Minibinder variants against a Helicobacter tRNA methyltransferase

The target is a putative tRNA (cytidine(34)-2'-O)-methyltransferase from Helicobacter.

Target sequence: MDTFHIVLVEPQIPQNTGNIGRLCVATDSILHLIHPLGFSVEQKELKRAGLDYWQNLQVYEWQNLKAFWEKHPINERHFFFSTKAKKLYYQADFSQGGFLYFGREDKGLDSSLAESARAYRLPMVKGIRSVNLATSVGAALYEGLRQLGSYKQWG

Starting binder sequence: SDEEDAGLSKGQISTRLAEKLMAAQQLFAMSETADDYKDLYRAAMKAYKRFKKYFPNSQDLKKLLALVKKIKAQ

The predicted pose of the binder on its target:
């Protein structure tokens, strides 16, 4: 596996998904949307949120996580992001690519994933409980790209 | 929890159980350390307690309980 997959589980805010889509186009990453979404997947709404980039976006929609895992079984290259995780994001081994999972903006990932041994978090200063979804994806993805080394030929 | 289930149909809650079972099975296959098994046991038992109130006799719930016992035995 030589690229990153961003897995948004039940995202609720179209602007975050649009911004993440732009990021995925810019980094040659693949976006996966796990239903139910908090917004319409009609091109008009996502185009308004993530204009210009959606034509080049590799994006897939899945009815639920069961359908997703039937195609992409969980393995050592699957990483779950949550503020409840014990391990920090840079401690994950991203050097072979993988799947980075992020939960809905209001609730995060379900507790069974968020508290698993495969879960990671961004460090935050004292008193801060979360970072914006699109910002969190960006931080994790670029650490992954740094480890993978894929951008050394980029501009 | 009840908040995670709010507004979901019984079919959607059943899908949640199937997702949790599949995740637990696949994570169990990857577990190696005592901490791996401890974390998985806590998550699997929490899921079992959550879904027992909706589907006490379902095959997925029975499989999840069997898996919880296998994890505990590690």
């Amino acid at each position: 596996m030589d690229t990153f997959h961003i897995v948004l589980v039940e995202p609720q805010i179209p602007q975050n998904t649009g911004n993440i889509g732009r990021l995925c186009v810019a980094t040659d990453s693949i976006l996966h949307l796990i239903h139910p979404l908090g917004f319409s997947v009609e091109q008009k709404e996502l185009k308004r949120a993530g204009l210009d980039y959606w034509q080049n976006l590799q994006v897939y929609e899945w009815q639920n996580l069961k359908a997703f895992w039937e195609k992409h079984p969980i393995n050592e290259r699957h990483f779950f992001f949550s503020t409840k995780a014990k391990k920090l994001y840079y401690q994950a081994d991203f050097s072979q690519g993988g799947f980075l999972y992020f939960g809905r903006e209001d609730k995060g990932l379900d507790s069974s994933l968020a508290e698993s041994a495969r879960a990671y978090r961004l460090p935050m200063v004292k008193g801060i409980r979360s970072v914006n979804l699109a910002t969190s994806v960006g931080a994790a993805l670029y650490e992954g790209l740094r480890q993978l080394g894929s951008y050394k030929q980029w501009g | 929890s009840d908040e995670e289930d709010a507004g979901l149909s019984k079919g959607q809650i059943s899908t949640r159980l199937a997702e949790k079972l599949m995740a637990a099975q696949q994570l169990f296959a990857m577990s190696e350390t005592a901490d791996d098994y401890k974390d998985l046991y806590r998550a699997a038992m929490k899921a079992y307690k959550r879904f027992k109130k909706y589907f006490p006799n379902s095959q997925d719930l029975k499989k999840l309980l069997a898996l919880v016992k296998k994890i505990k035995a590690q």

All structures and binding outcomes here are computed predictions, not measurements.

Trial 1 is A23->L. The model suggests that it leaves affinity about where it was. In the binder's first helix, A23 rests against target W69. Leucine keeps that contact and also reaches target I74, F80 and L113, while binder E4 gains a hydrogen bond to target S111. This hydrophobic patch seems to have room for leucine, but the added contacts bring no clear benefit. The starting design remains the incumbent, the best so far.

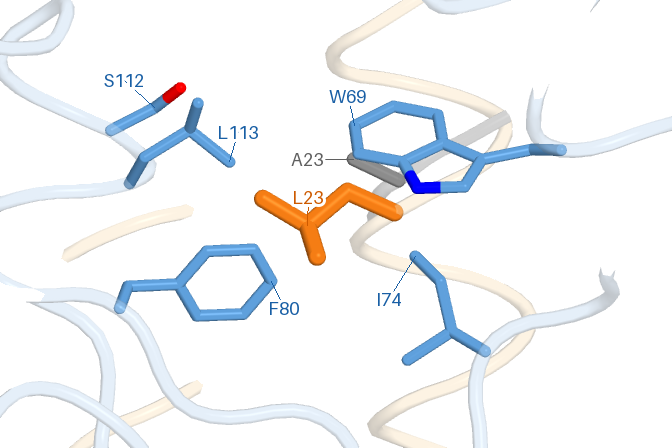
A23->L beside target W69, I74, F80, S112 and L113, with the old side chain in gray, the new one in orange and target residues in blue. Here and below, any dashes link polar atoms that lie close in one sampled model; some don't hold up in repeat predictions, and the text doesn't count them.

Trial 2 is E32->K. With it, the binder's predicted hold on the target tightens. The position lies in a binder loop, and neither side chain makes a lasting contact with the target, so the contacts do not explain the gain. A longer-range effect of the charge reversal is possible. The mutation is carried forward.

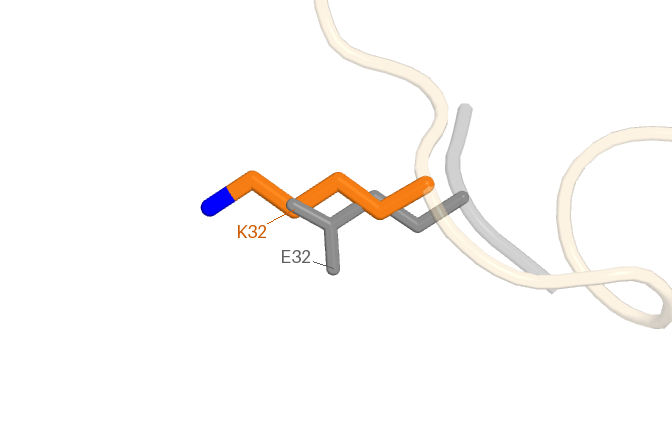
E32->K, with no target residue near enough to be drawn.

Trial 3 is L27->A. After this mutation, computed affinity is lower. L27, on the first helix, grazes target I74, S116 and R118, and alanine no longer reaches I74. Nearby, binder Q26 loses its packing on target P73 and its hydrogen bond to the I74 backbone, and binder M30 also comes off I74. New polar contacts, from binder E19 to the target K66 backbone and from binder D39 to target K86, apparently do not compensate. Leucine may help seat this whole stretch of helix, and the incumbent keeps it.

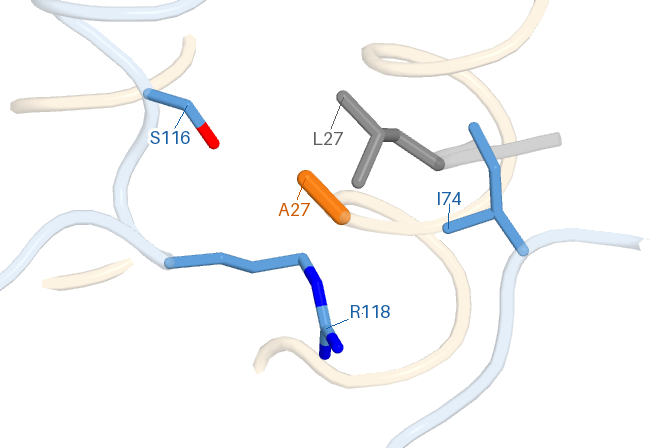
L27->A with target I74, S116 and R118.

Trial 4 is R16->P. With it, the binder is expected to bind far less tightly. R16 forms a salt bridge from the first helix to target E10, whereas the variant cannot be placed reliably on the target. Proline removes the charge and lacks the backbone NH that a helix needs, so it probably disturbs the main binding helix too. The incumbent stands.

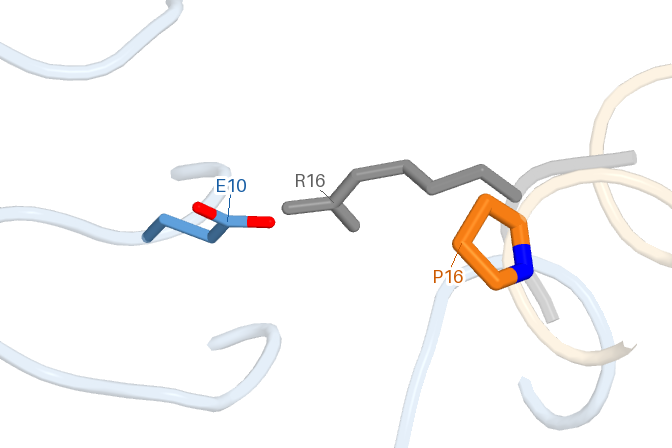
R16->P with target E10.

Trial 5 is Y54->K. The model suggests that it leaves affinity much lower than before. Y54, on the binder's second helix, has no persistent target contact, yet the lysine variant has no dependable bound arrangement. Interface contacts cannot account for this, though the ring may support the binder's own fold. Tyrosine stays.

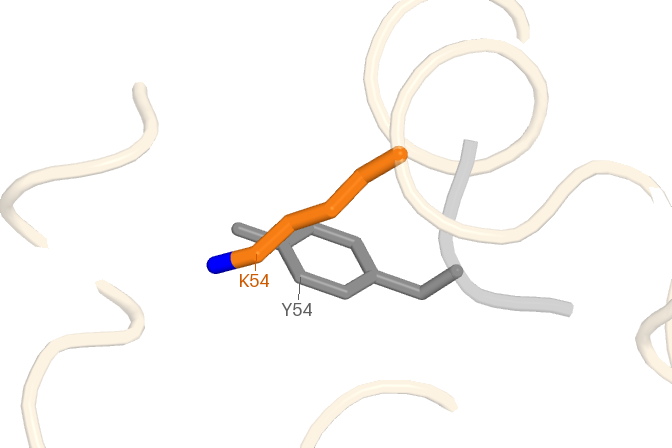
Y54->K laid onto the incumbent's pose, with no target residue near enough to be drawn.

Trial 6 is L27->Y. With it, the modelled hold on the target loosens sharply. Leucine's light contacts with target I74, S116 and R118 give way to a complex whose geometry is uncertain. Taken with the alanine result, this suggests a space that suits a medium aliphatic side chain and cannot accommodate a rigid phenol ring. The mutation is dropped.

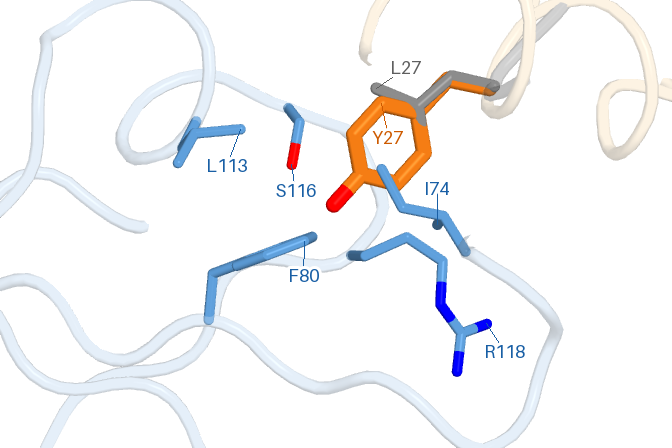
L27->Y laid onto the incumbent's pose, with target I74, F80, L113, S116 and R118.

Trial 7 is T15->H. After it, predicted affinity is far lower. T15, on the first helix, lies against target N64, and with histidine the model finds no convincing placement for the binder. The larger imidazole may fit poorly here, but there are no reliable new contacts to check that against. The incumbent is unchanged.

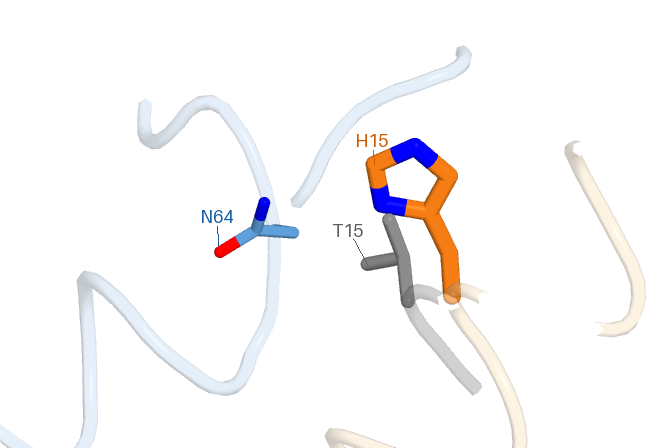
T15->H with target N64.

Trial 8 is K46->R. With it, the binder is expected to bind about as tightly. Both side chains reach from the second helix to form a salt bridge with target E115, so either cation seems to serve. The incumbent keeps lysine.

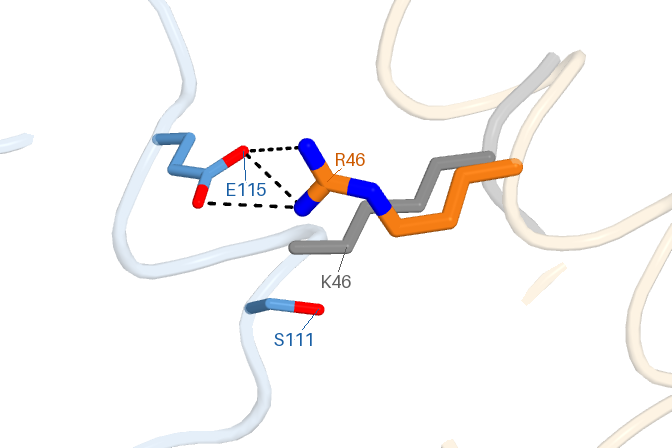
K46->R with target S111 and E115.

Trial 9 is A23->Y. The model suggests that it leaves affinity far below the incumbent's. Where alanine meets only target W69, tyrosine also presses on target L65, D110, S112 and L113, and the binder shifts. Binder K20 gains hydrogen bonds to target S111 and S112, and binder Q26 meets W69. However, binder T15 leaves target N64, and the salt bridge from binder R16 to target E10 breaks. Since leucine is tolerated, tyrosine probably exceeds the available room and displaces the helix. Alanine stays.

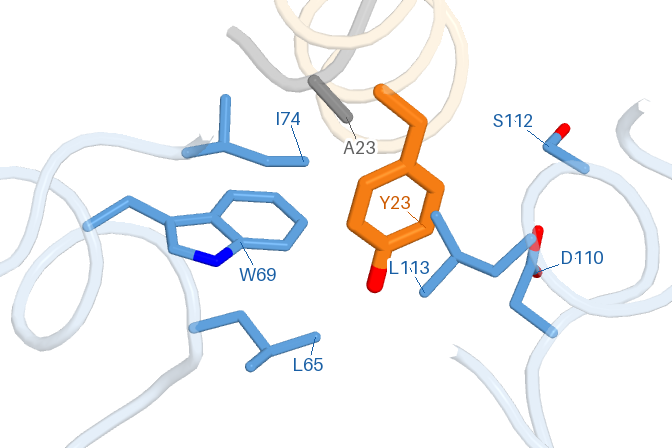
A23->Y with target L65, W69, I74, D110, S112 and L113.

Trial 10 is M30->I. With it, the predicted hold on the target tightens. M30, late in the first helix, spreads across target loop residues I74, N75, E76 and R118, while isoleucine rests on N75 alone. The smaller footprint does not itself explain the gain, but a shorter, branched side chain may give up less freedom on binding than flexible methionine. The incumbent becomes M30->I + E32->K.

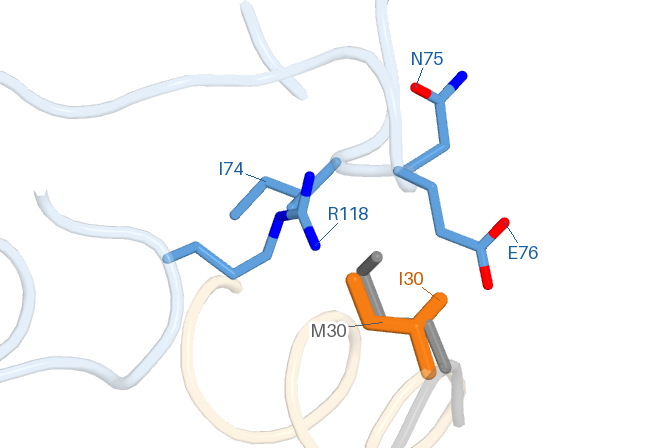
M30->I with target I74, N75, E76 and R118.

Trial 11 is K20->A. After it, computed affinity is much higher. K20, on the first helix, forms a salt bridge with target D110 and leans on target S112, whereas alanine only brushes S112. Other binder residues now engage this region: E4 packs against target S111, the A6 backbone hydrogen-bonds to target K107, and R16 lies against D110. Meanwhile binder T15 loses its packing on target N64, as do binder A18 and E19 on target K66. Removing the long lysine plausibly lets its neighbors settle around D110, and alanine also favors a helix. The incumbent becomes K20->A + M30->I + E32->K.

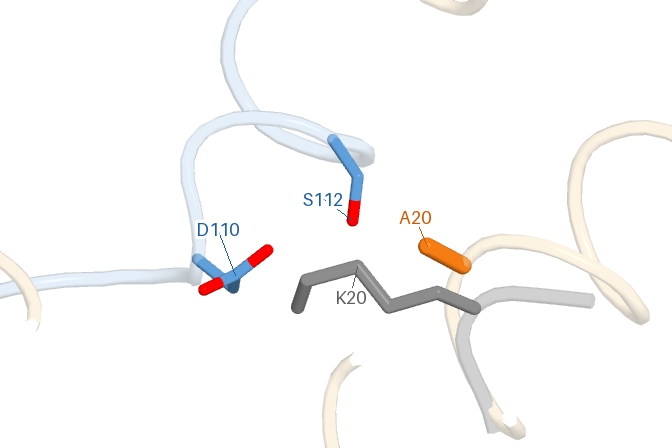
K20->A with target D110 and S112.

Trial 12 is R50->F. With it, the binder is expected to bind less tightly. R50, on the second helix, forms a salt bridge with target D110, and phenylalanine finds no stable partner. Binder E4 also loses its hydrogen bonds and packing with target S111. New packing by binder T15, D36 and A43 on target N64, A117 and S112, respectively, seems a poor substitute for those polar contacts. Arginine is retained.

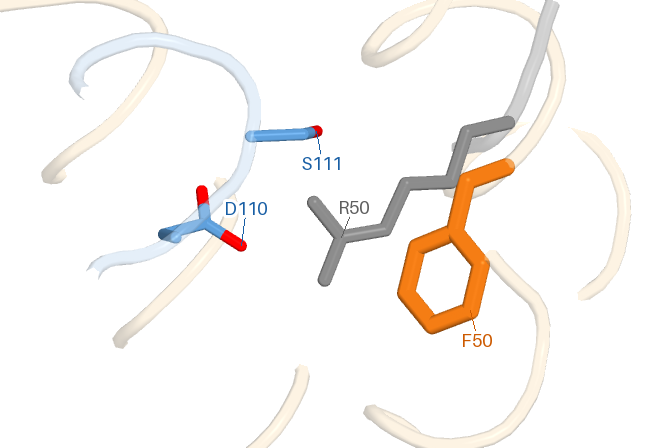
R50->F with target D110 and S111.

Trial 13 is Q26->N. The model suggests that it leaves affinity roughly unchanged. From the first helix, glutamine lies against target P73 and I74 and hydrogen-bonds to the I74 backbone. Asparagine, one methylene shorter, keeps only the packing on I74. Contacts gained by binder T15 with target N64, and by binder E19 with target K66 and W69, may offset the loss. The incumbent keeps glutamine.

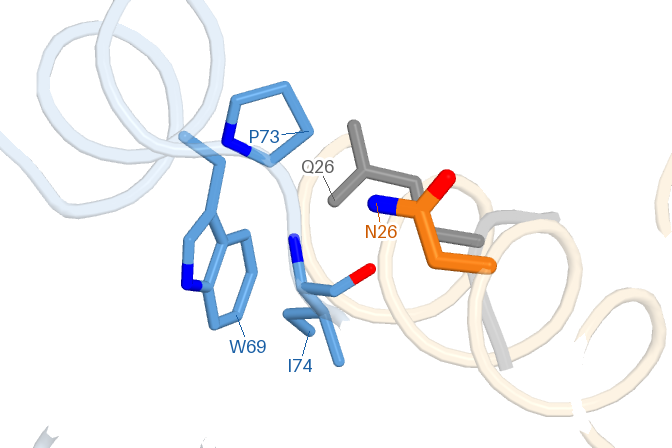
Q26->N with target W69, P73 and I74.

Trial 14 is R16->K. With it, the modelled hold on the target is essentially unchanged. In the incumbent, R16 forms salt bridges with target E10 and D110 and packs against the latter. Lysine keeps only the bridge to E10, and binder T15 regains target N64. Read alongside the proline result, this suggests that a helix-compatible cation reaching E10 is enough. The mutation is not carried forward.

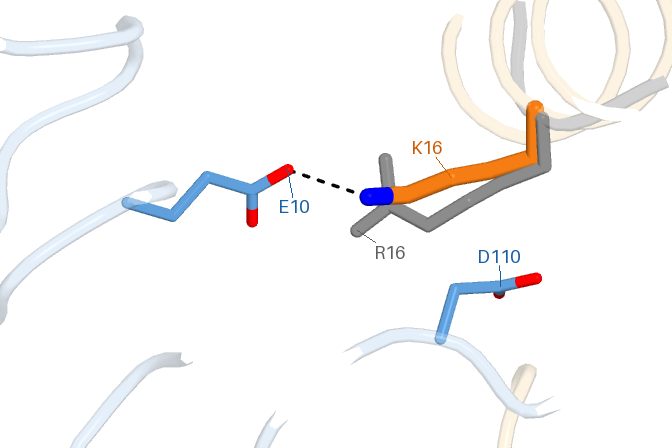
R16->K with target E10 and D110.

Trial 15 is E4->D. After it, predicted affinity is about the same. E4, in the binder's N-terminal loop, packs against target S111 and hydrogen-bonds to its side chain and backbone, despite the nearby negative charge of target D110. Aspartate preserves all of this and adds a hydrogen bond from its own backbone to target K107. Either carboxylate appears able to do the job, and the incumbent stands.

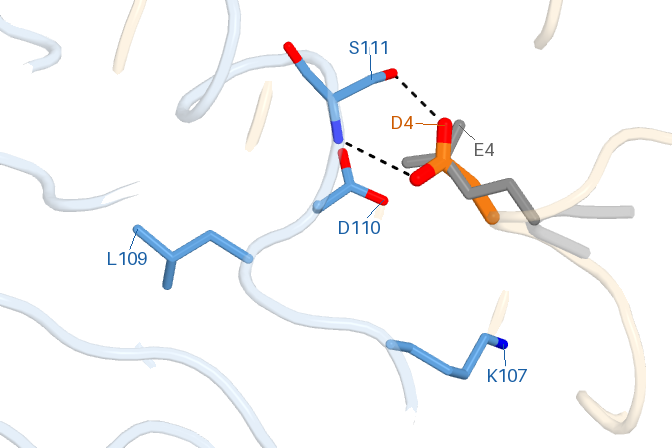
E4->D with target K107, L109, D110 and S111.

Trial 16 is R50->Y. With it, the binder is expected to bind less tightly. As with phenylalanine, the salt bridge to target D110 disappears, the ring makes no sustained contact, and binder E4 loses its hydrogen bonds to target S111. One reading is that the positive charge of R50 helps E4 sit close to D110, which neither neutral ring can do. Arginine stays.

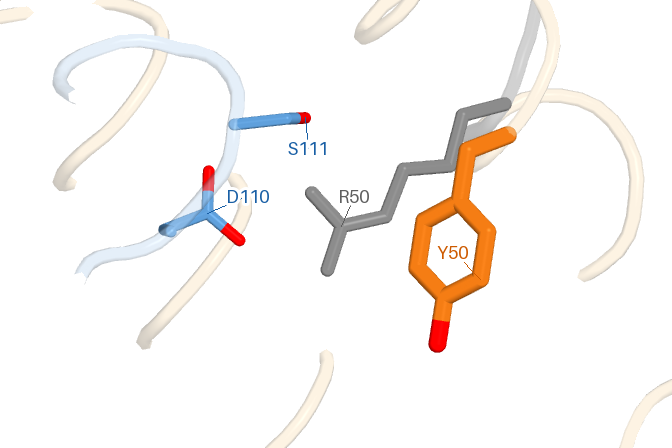
R50->Y with target D110 and S111.

Trial 17 is E4->K. The model suggests that it leaves affinity lower than before. Lysine removes the like-charge pairing with target D110, but forms no salt bridge in return and only skims target S111. It cannot accept hydrogen bonds as glutamate does, and those bonds appear to outweigh the repulsion. The mutation is dropped.

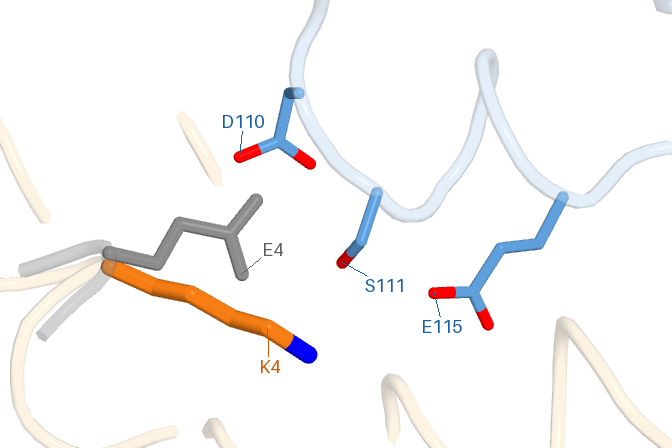
E4->K with target D110, S111 and E115.

Trial 18 is E4->L. With it, the predicted hold on the target loosens. Leucine also gives up the hydrogen bonds to target S111, leaving only a glancing contact. Because neutral and positive side chains both fall short while aspartate holds level, the missing carboxylate is the likely cause. The incumbent keeps glutamate.

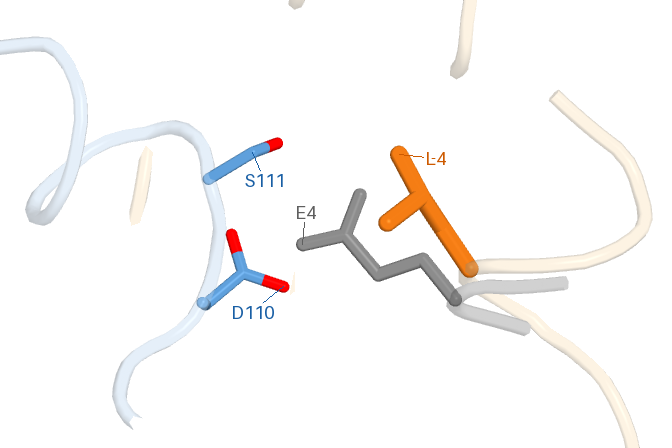
E4->L with target D110 and S111.

Trial 19 is R42->D. After it, computed affinity is about the same. R42, on the second helix, sits near the like charge of target K86. Aspartate removes that pairing but makes no regular contact of its own, which suggests that the repulsion costs little. The incumbent is unchanged.

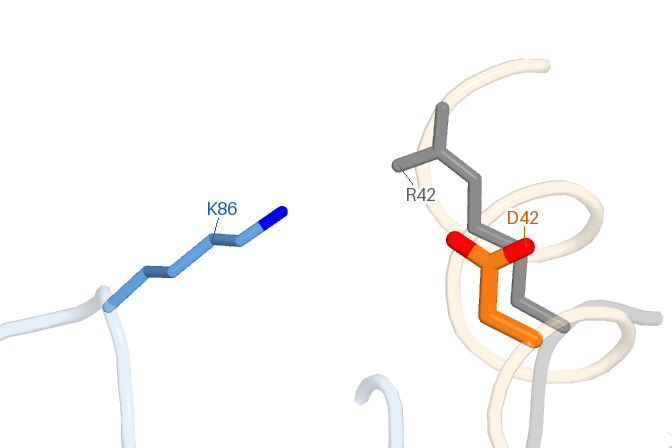
R42->D with target K86.

The best design overall is K20->A + M30->I + E32->K. It is predicted to bind far more tightly than the starting design, and its interface is modelled with confidence.

Final binder sequence: SDEEDAGLSKGQISTRLAEALMAAQQLFAISKTADDYKDLYRAAMKAYKRFKKYFPNSQDLKKLLALVKKIKAQ

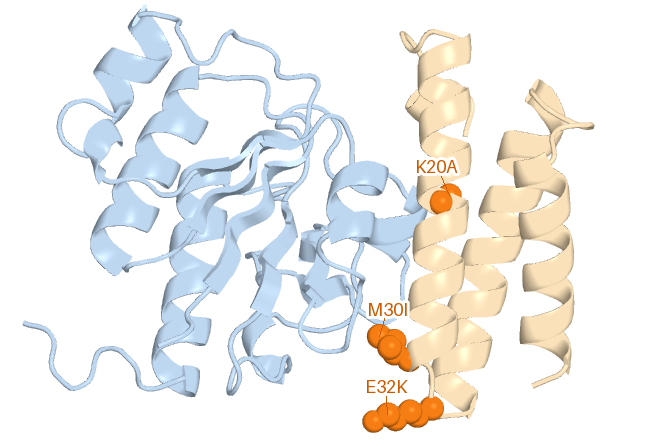
The whole final complex, with the target in pale blue, the binder in pale orange and the side chains of K20->A + M30->I + E32->K as orange spheres.

The predictions favor a binder whose first helix lays moderately sized side chains along the target. Binder E19 hydrogen-bonds to the target L65 backbone, and binder M22 covers target K66, W69 and E70, though neither is varied here. Binder position 23 takes alanine or leucine against target W69, and position 26 takes glutamine or asparagine against target I74. Position 27 prefers leucine beside target I74 and R118, and position 30 prefers isoleucine to methionine beside target N75 and E76. At binder position 20, alanine is strongly favored over lysine, even at the price of a salt bridge.

Around this packing, the predictions favor an acidic residue at binder position 4 to hydrogen-bond with target S111, and arginine at position 50 to pair with target D110. Either lysine or arginine serves at binder positions 16 and 46, facing target E10 and E115, respectively. Away from the contacts, lysine is favored over glutamate at binder position 32, and tyrosine over lysine at 54.

The binder changes to avoid, by these predictions, are tyrosine at 23 or 27, alanine at 27, histidine at 15, proline at 16, an aromatic ring at 50 and loss of the carboxylate at 4. A side chain that touches more of the target is not necessarily favored, and what seems to matter more is whether it lets the rest of the binder sit well.